The target is an oxidoreductase molybdopterin-binding domain-containing protein from Bacteroidota; the sequence shown may be one domain of it.

Target: MCNSSKKEKEDSIATEKVSKTDNDKHAVLTPADSLKMVNHTIEVKGDVEFPLQLSVDSLKKMKVVTIDNFKVVCQSGEVKKDNKVCKGVLLKDILEKAKIKQDGHKDRNFYIVARASDDYKATFSWAEIFNNPTGENAFVLFEENGKPLKSGEMIAICKNDIKTGPRHVYWLKSIEVYRVK
Starting binder, a 73-residue minibinder: SSSEEEELEDEIFHARRRIAFLERVLAAMAQEEAANPNPPEGEKAAADALRRKLQDLLREIRQRLRELLEERQ

Computed backbone of the complex, before any changes:
Amino acid sequence: MCNSSKKEKEDSIATEKVSKTDNDKHAVLTPADSLKMVNHTIEVKGDVEFPLQLSVDSLKKMKVVTIDNFKVVCQSGEVKKDNKVCKGVLLKDILEKAKIKQDGHKDRNFYIVARASDDYKATFSWAEIFNNPTGENAFVLFEENGKPLKSGEMIAICKNDIKTGPRHVYWLKSIEVYRVK
Amino acid sequence: SSSEEEELEDEIFHARRRIAFLERVLAAMAQEEAANPNPPEGEKAAADALRRKLQDLLREIRQRLRELLEERQ
């Protein structure tokens, strides 16, 4: 019978050589995880009656708002000034569709997390969305100048922030509702 | 003014995040290719097309970051 310890040694060496990477540590994504990080839907979940999976096509079937005359919000991977026109849906409308699990109309102690694929987060309180001008200024965008966005198909923004960058969520992955404990 | 300086710093911060994210995705795709060198041809073509799109975007964002850093000096 053929026995080949050199075959196993050569296979071991080849495997070790192929698996060697320069900068990998312990936070390397699996191949399946890498494909998920560039996918085409966002999940609405948590303390909601009706969890949602939203694509750009889903958002287009909701109340679409046209937004113009802003600079930072429309930078989806291209540098353009002033004349950008974006389309999106109010975060408030998305949350109304999912229906936050309130125990009566005075149950208001929730916060909302907009989470990116790289785990960057922006947070909103229930009152900020439903009892503050921010509720008319927080959007999920899906289009810039008639074209799909480049840094994720959907991003979250808050237009009325004093500095808009901190709540600018590229590669939006999920909208999560949590009851304050 | 300091408001313009803070907006510039926010743009730099986000450009660096986007670069880091794209680099991780591309590295994971390279590991998958090394671990599975003979996938079905349809899957290979789709992965190659996605890799090219992500590489193009990474190049654009790196160029934008250079411009922002020059503006900051």

Every verdict on binding here comes from a computed score for the interface, and the structures are predicted too; nothing has been measured.

Q: The starting design is the current lead. In its helix 1, Phe21 packs against the target's Met37, Ser117 and Trp171, while Glu32 has no steady contact. What would you expect if F21L + E32F were applied to the binder and then tested against the target?

A: Expect weaker binding, probably by a large margin, so the current lead stays. The model no longer places this mutant with confidence, so no new contacts can be read. Leucine lacks phenylalanine's aromatic ring, which may matter beside Trp171, but the two substitutions came together and neither can be blamed alone.

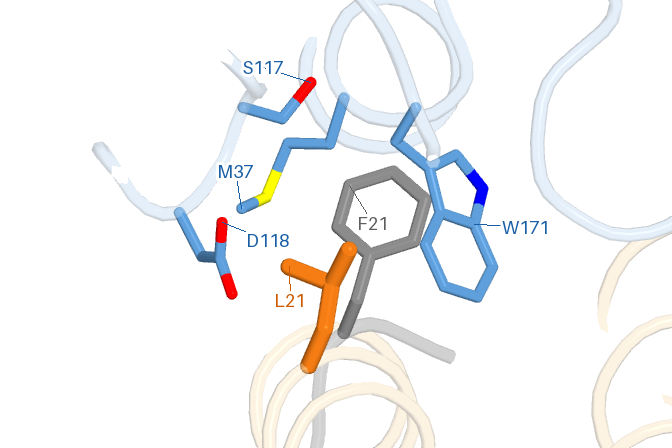
F21L beside the target's Met37, Ser117, Asp118 and Trp171, with the old side chain gray, the new one orange and target residues blue. In every panel, a dashed line is a polar contact in that particular model; only those that persist from model to model count as bonds in the text.

Q: Arg17 in helix 1 forms a salt bridge with the target's Asp118 and packs on Tyr120. Its neighbor Arg18 hydrogen-bonds to Ser151 and packs on Tyr170 and Trp171. Is R17F + R18N likely to make the binder stickier toward the target?

A: No, likely much less sticky, and the current lead is kept. The predicted placement becomes unreliable, leaving no contacts to compare. One plausible reason is charge: phenylalanine cannot form the salt bridge to Asp118. How much the change at 18 adds is unknown.

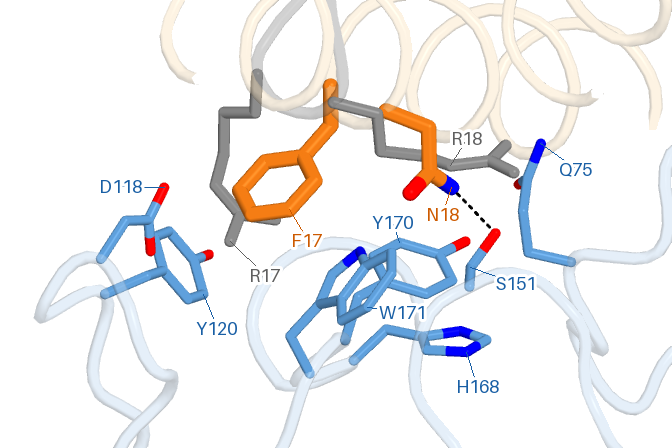
R17F and R18N, with the target's Gln75, Asp118, Tyr120, Ser151, His168, Tyr170 and Trp171.

Q: Now keep Arg18 and change Arg17, with its salt bridge to Asp118, along with Arg24, one of whose neighbors is that same aspartate. Arg24 sits further along helix 1 and makes only slight contact with the target's Leu29, Met37 and Asp118. Relative to the current lead, would R17T + R24T be expected to raise or lower binding to the target?

A: Lower it, most likely, and by a lot; the current lead is unchanged. Again the model finds no trustworthy placement. Threonine is short and uncharged, so it cannot replace the salt bridge, which probably contributes to the loss. The pair does not show what Arg24 is worth.

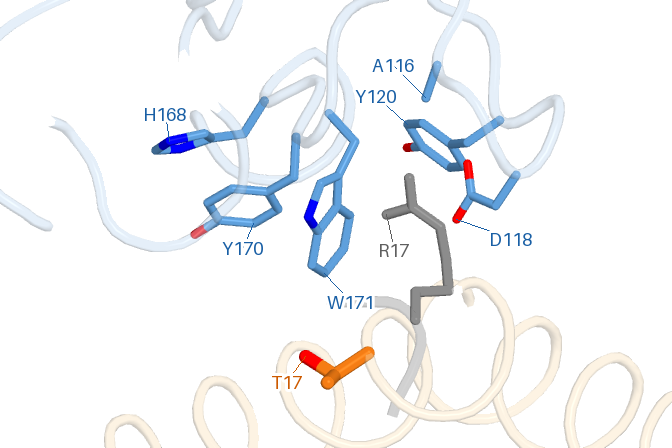
R17T, with the target's Ala116, Asp118, Tyr120, His168, Tyr170 and Trp171.

Q: Move to helix 2. Leu50 lies only lightly against the target's Leu35 and Val38, and Asp56 has no steady contact. Does L50A + D56R reduce the binder's affinity for the target?

A: Yes, affinity seems to decrease in the prediction, plainly though not drastically, so the current lead holds. The mutant's pose is too uncertain to yield contacts. Alanine offers less apolar surface than leucine, which may cost something near Leu35 and Val38, but the old contacts were slight and do not really explain the result.

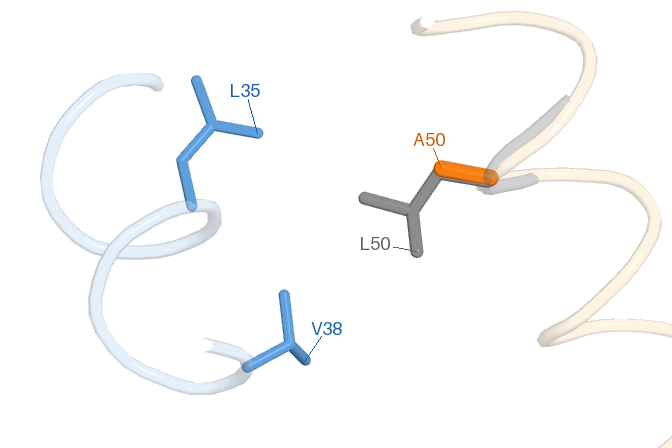
L50A near the target's Leu35 and Val38, the variant laid onto the earlier design's pose.

Q: Also in helix 2, Leu57 packs on the target's Lys150, and Glu60 forms a salt bridge with the same lysine. Would it be possible for you to tell me how binding shifts, if at all, with the L57E + E60Q mutant?

A: It is predicted to shift downward, a plain loss, and the current lead remains. The binder settles into a different pose, where Glu57 hydrogen-bonds to Trp171 and Gln60 has no steady contact. Glutamine is neutral, so losing the charge pair with Lys150 is a likely factor, though the changed pose clouds any simple account.

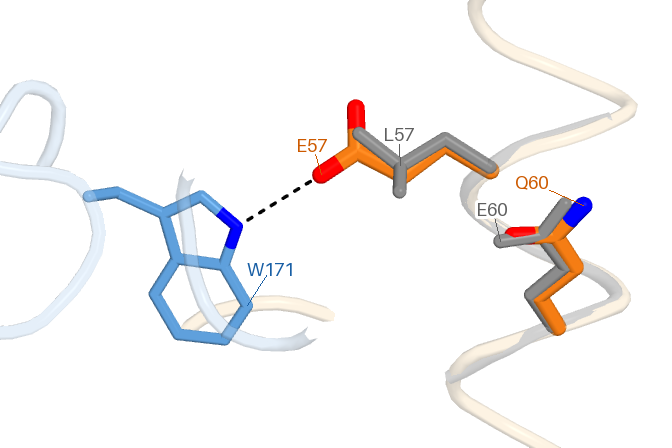
L57E and E60Q beside the target's Trp171, the old binder laid onto the new pose.

Q: Return to helix 1. Ser3 has no steady contact, while Arg18 hydrogen-bonds to the target's Ser151 and packs on Tyr170 and Trp171. What would you expect if S3V + R18S were applied to the binder and then tested against the target?

A: Expect stronger binding, probably, by a plain step; this mutant becomes the current lead. The pose shifts. Val3 just reaches Ile162, and Ser18 packs on and hydrogen-bonds to Trp171. Elsewhere, Glu7 gains a hydrogen bond to Thr164 and Glu11 gains them to His168 and Tyr170, while His14 no longer packs on Gly165. The new polar contacts may outweigh what Arg18 gave up, but the two substitutions are not separated.

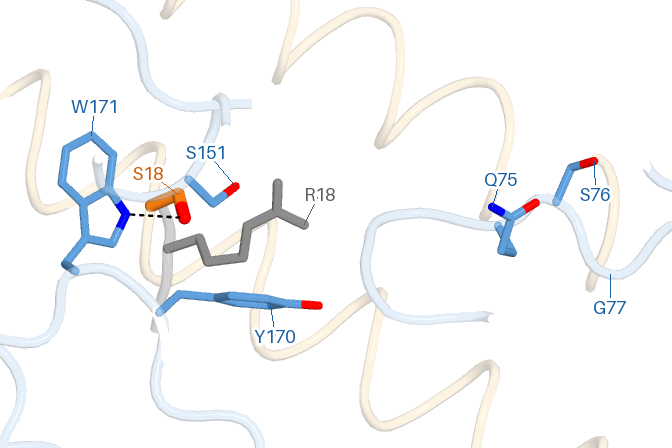
R18S, with the target's Gln75, Ser76, Gly77, Ser151, Tyr170 and Trp171.

Q: The current lead now carries Val3 and Ser18. Ser18 packs on and hydrogen-bonds to the target's Trp171, and Leu57 in helix 2 packs on Lys150. Is S18E + L57Y likely to make the binder stickier toward the target?

A: Yes, likely stickier, again by a plain step, and the mutant is the new current lead. After another shift in pose, Glu18 packs on Ser151, Tyr170 and Trp171 and keeps a hydrogen bond to Trp171. Tyr57 packs on Lys150, Ser151 and Trp171. Glu11's two recent hydrogen bonds disappear, while Arg17 now packs on Asp118 and Arg24 on Met37. Both new side chains are larger and touch more of the target, a likely reason for the gain.

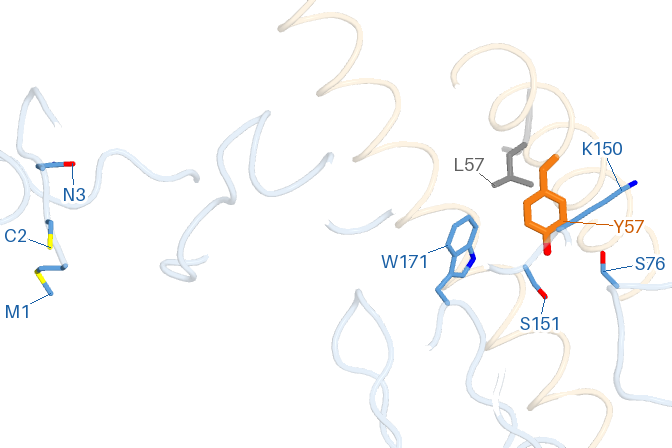
L57Y, with the target's Met1, Cys2, Asn3, Ser76, Lys150, Ser151 and Trp171.

Q: Take those same two positions, with the contacts just described for Glu18 and Tyr57, and restore the starting residues. Relative to the current lead, would E18R + Y57L be expected to raise or lower binding to the target?

A: Lower it, most likely, and by a large margin; the current lead stands. Arg18 hydrogen-bonds to Ser151 and packs on Tyr170 and Trp171, but Leu57 reaches only Lys150. Asp10 stops packing on Pro166, and Glu60 on Lys150. Losing Tyr57's broader contact may contribute, yet position 18 still looks well engaged, so the contacts do not fully explain so large a drop.

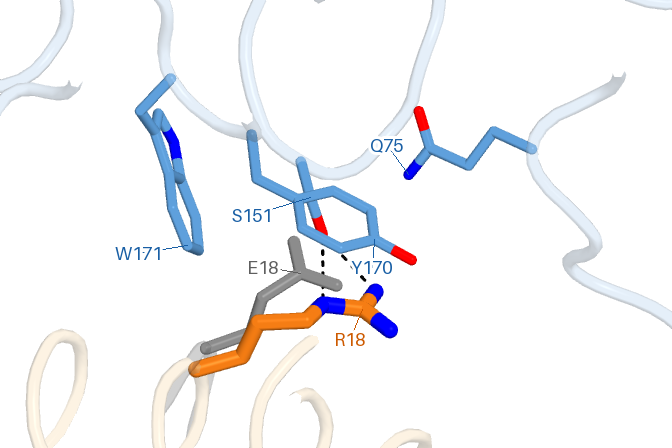
E18R, with the target's Gln75, Ser151, Tyr170 and Trp171.

Q: Near the end of helix 1, the binder's Gln31 only grazes the target's Pro31, and Glu32 packs on that proline. Does Q31E + E32L reduce the binder's affinity for the target?

A: No, affinity seems to increase, by a plain predicted step, and this mutant takes over as the current lead. Glu31 packs on Pro31, and Leu32 packs on both Pro31 and Leu35, although Leu22 loses its packing on Trp171. An apolar leucine suits a proline and a leucine better than a charged glutamate does, which probably helps. The share due to Glu31 is not isolated.

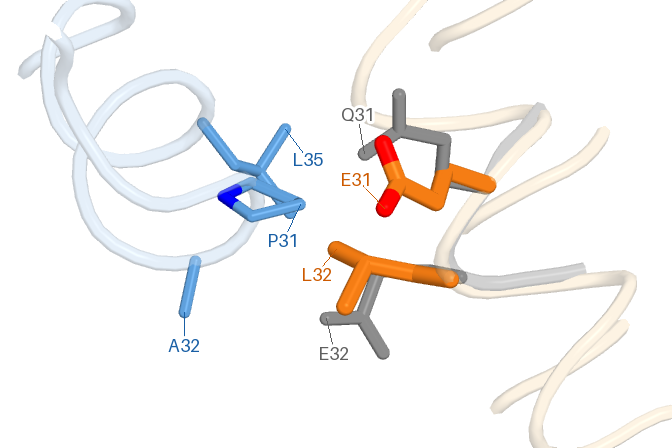
Q31E and E32L, with the target's Pro31, Ala32 and Leu35.

Q: In the current lead, Phe21 packs on the target's Met37 and Trp171, while Glu33 has no steady contact. Would it be possible for you to tell me how binding shifts, if at all, with the F21M + E33R mutant?

A: It isn't predicted to shift appreciably, so the current lead is retained. Met21 packs on the same two residues, and Arg33 still finds no steady partner. Leu22 and Tyr57 gain packing on Trp171, while Arg17 loses packing on Asp118 and Arg24 on Met37. Methionine is also large and apolar, which may be why it can stand in for phenylalanine.

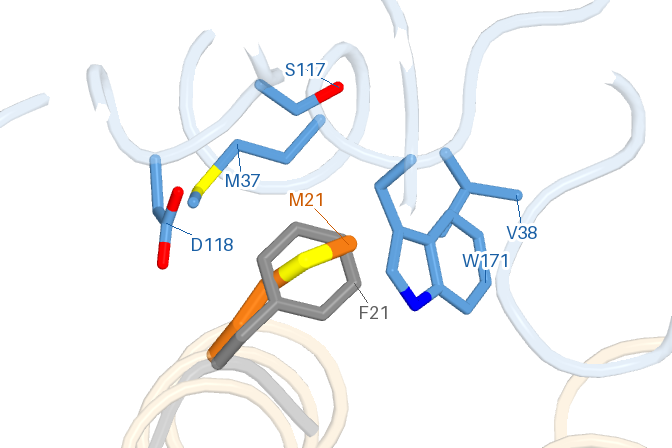
F21M, in the mutant that also carries E33R, with the target's Met37, Val38, Ser117, Asp118 and Trp171.

Q: Pair the same change at Phe21, which packs on Met37 and Trp171, with one at the binder's first residue, Ser1, which lies in a loop and just brushes the target's Gln75. What would you expect if S1N + F21M were applied to the binder and then tested against the target?

A: Expect roughly unchanged binding, with the current lead kept. Met21 again holds Met37 and Trp171, while Asn1 has no steady contact. Glu7 gains packing on Lys163 and hydrogen bonds to Thr164, and Arg24 loses its packing on Met37. Ser1's touch was slight, so little was probably at stake there.

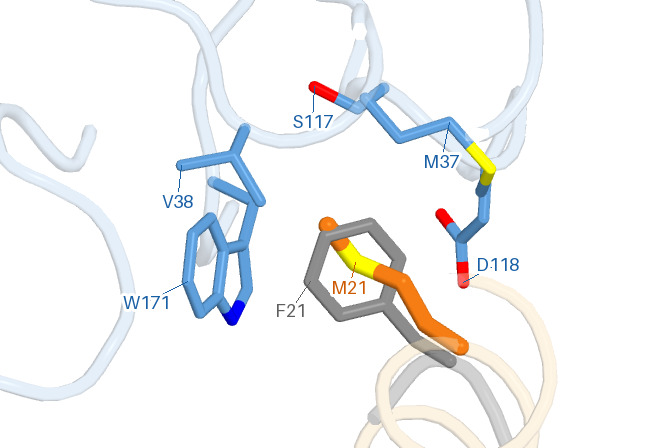
F21M, in the mutant that also carries S1N, with the target's Met37, Val38, Ser117, Asp118 and Trp171.

Q: Glu11 in helix 1 has no steady contact in the current lead, and Tyr57 in helix 2 packs on the target's Lys150 and Ser151. Is E11Y + Y57T likely to make the binder stickier toward the target?

A: No, likely unchanged, and the current lead stays. Tyr11 packs on Gly77, Gly165 and His168 and hydrogen-bonds to Thr164, His168 and the backbone of Gly165. Thr57 hardly meets Lys150. Glu6 loses packing on Lys163, and Arg17 its hydrogen bond to the backbone of Tyr170. Contacts gained by the larger Tyr11 may offset those lost elsewhere, though the pair cannot prove it.

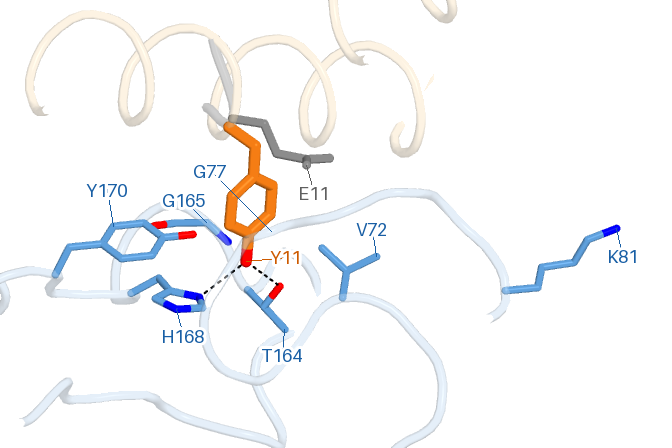
E11Y, with the target's Val72, Gly77, Lys81, Thr164, Gly165, His168 and Tyr170.

Q: His14 packs on the target's Tyr120 and Tyr170 and hydrogen-bonds to the backbone of Gly165. Arg17 packs on Asp118 and Tyr120, forms a salt bridge with Asp118 and hydrogen-bonds to the backbone of Tyr170. Relative to the current lead, would H14W + R17V be expected to raise or lower binding to the target?

A: Lower it, most likely, and by a great deal, so the current lead is untouched. No dependable pose emerges. Valine has no charge to pair with Asp118, a likely part of the problem; the effect of the bulkier tryptophan at 14 cannot be separated from it.

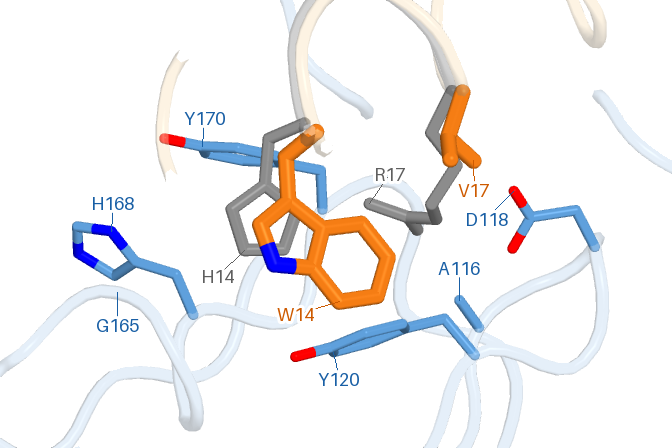
H14W and R17V, the variant laid onto the earlier design's pose, with the target's Ala116, Asp118, Tyr120, Gly165, His168 and Tyr170.

Q: Asp10 packs on the target's Gly165 and Pro166. Glu18 packs on Tyr170 and Trp171 and hydrogen-bonds to Trp171. Does D10S + E18K reduce the binder's affinity for the target?

A: No, affinity seems steady in the prediction, and the current lead remains. Ser10 keeps only a faint touch on Gly165 and Pro166. Lys18 packs on Tyr170 and Trp171 and hydrogen-bonds to Ser151, while Tyr57 gains a hydrogen bond to Ser151. Lysine, like glutamate, is long and polar, which may let either serve here.

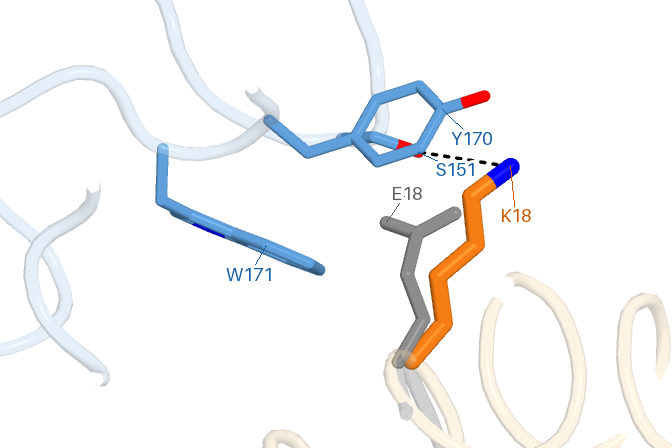
E18K, with the target's Ser151, Tyr170 and Trp171.

Q: Phe21 packs on the target's Met37 and Trp171. In helix 2, Glu60 packs on Lys150 and forms a salt bridge with it. Would it be possible for you to tell me how binding shifts, if at all, with the F21M + E60P mutant?

A: It is predicted to shift sharply downward, and the current lead holds. The pose moves: Met21 packs on Asp118 and Trp171, and Pro60 has no steady contact. F21M looked neutral in two other pairs, so suspicion falls on E60P. Proline removes the charge facing Lys150 and also tends to disrupt helices.

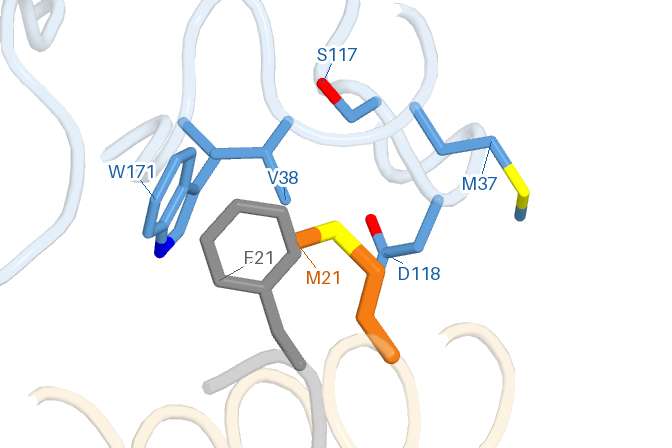
F21M, in the mutant that also carries E60P, with the target's Met37, Val38, Ser117, Asp118 and Trp171.

Q: Arg17 still has its salt bridge to the target's Asp118, its packing on Asp118 and Tyr120, and its hydrogen bond to the backbone of Tyr170. Phe21 still packs on Met37 and Trp171. What would you expect if R17Y + F21L were applied to the binder and then tested against the target?

A: Expect much weaker binding, likely, with the current lead unchanged. The model cannot settle on a pose. Tyrosine brings an aromatic ring but not arginine's positive charge, so losing the pairing with Asp118 is a probable cause, with F21L possibly adding to it.

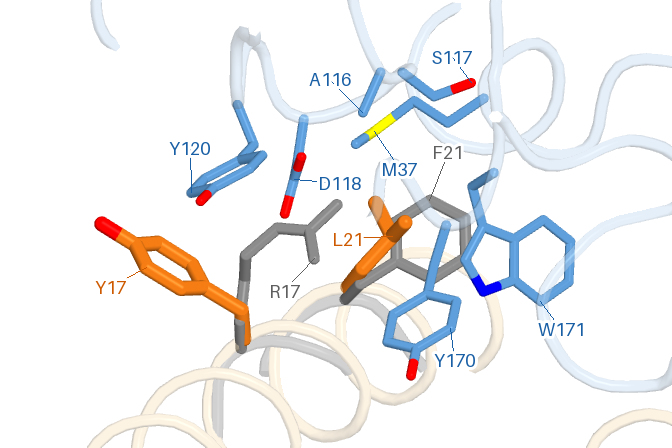
R17Y and F21L, the variant laid onto the earlier design's pose, with the target's Met37, Ala116, Ser117, Asp118, Tyr120, Tyr170 and Trp171.

The overall best is therefore the mutant that added Q31E + E32L. Relative to the start it carries S3V + R18E + Q31E + E32L + L57Y, and its predicted binding is far better.

Final binder: SSVEEEELEDEIFHARREIAFLERVLAAMAELEAANPNPPEGEKAAADALRRKLQDYLREIRQRLRELLEERQ

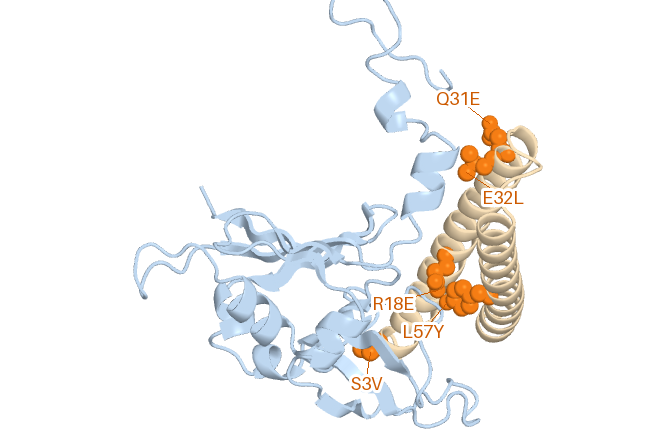
The whole final complex, target pale blue and binder pale orange, with the side chains that differ from the start as orange spheres.

Q: What does this target want from a binder?

A: The predictions favor arginine at 17, facing the target's Asp118: all four mutants that replaced it fell far behind, though each carried a second substitution. At 21 they favor a large apolar side chain against Met37 and Trp171; phenylalanine and methionine both serve, while leucine appeared only in failing pairs. At 60, glutamate suits Lys150, and neutral glutamine or proline is best avoided, proline above all.

At 32, leucine suits Pro31 and Leu35. Position 18, beside Tyr170 and Trp171, is more tolerant: glutamate is in the best design, and lysine looked equivalent in a pair. At 57, tyrosine came with a gain, but threonine alongside E11Y was neutral, so its own value stays open. His14 holds Gly165, Tyr120 and Tyr170 and is prudent to keep, though its one replacement was never tested apart from a change at Arg17.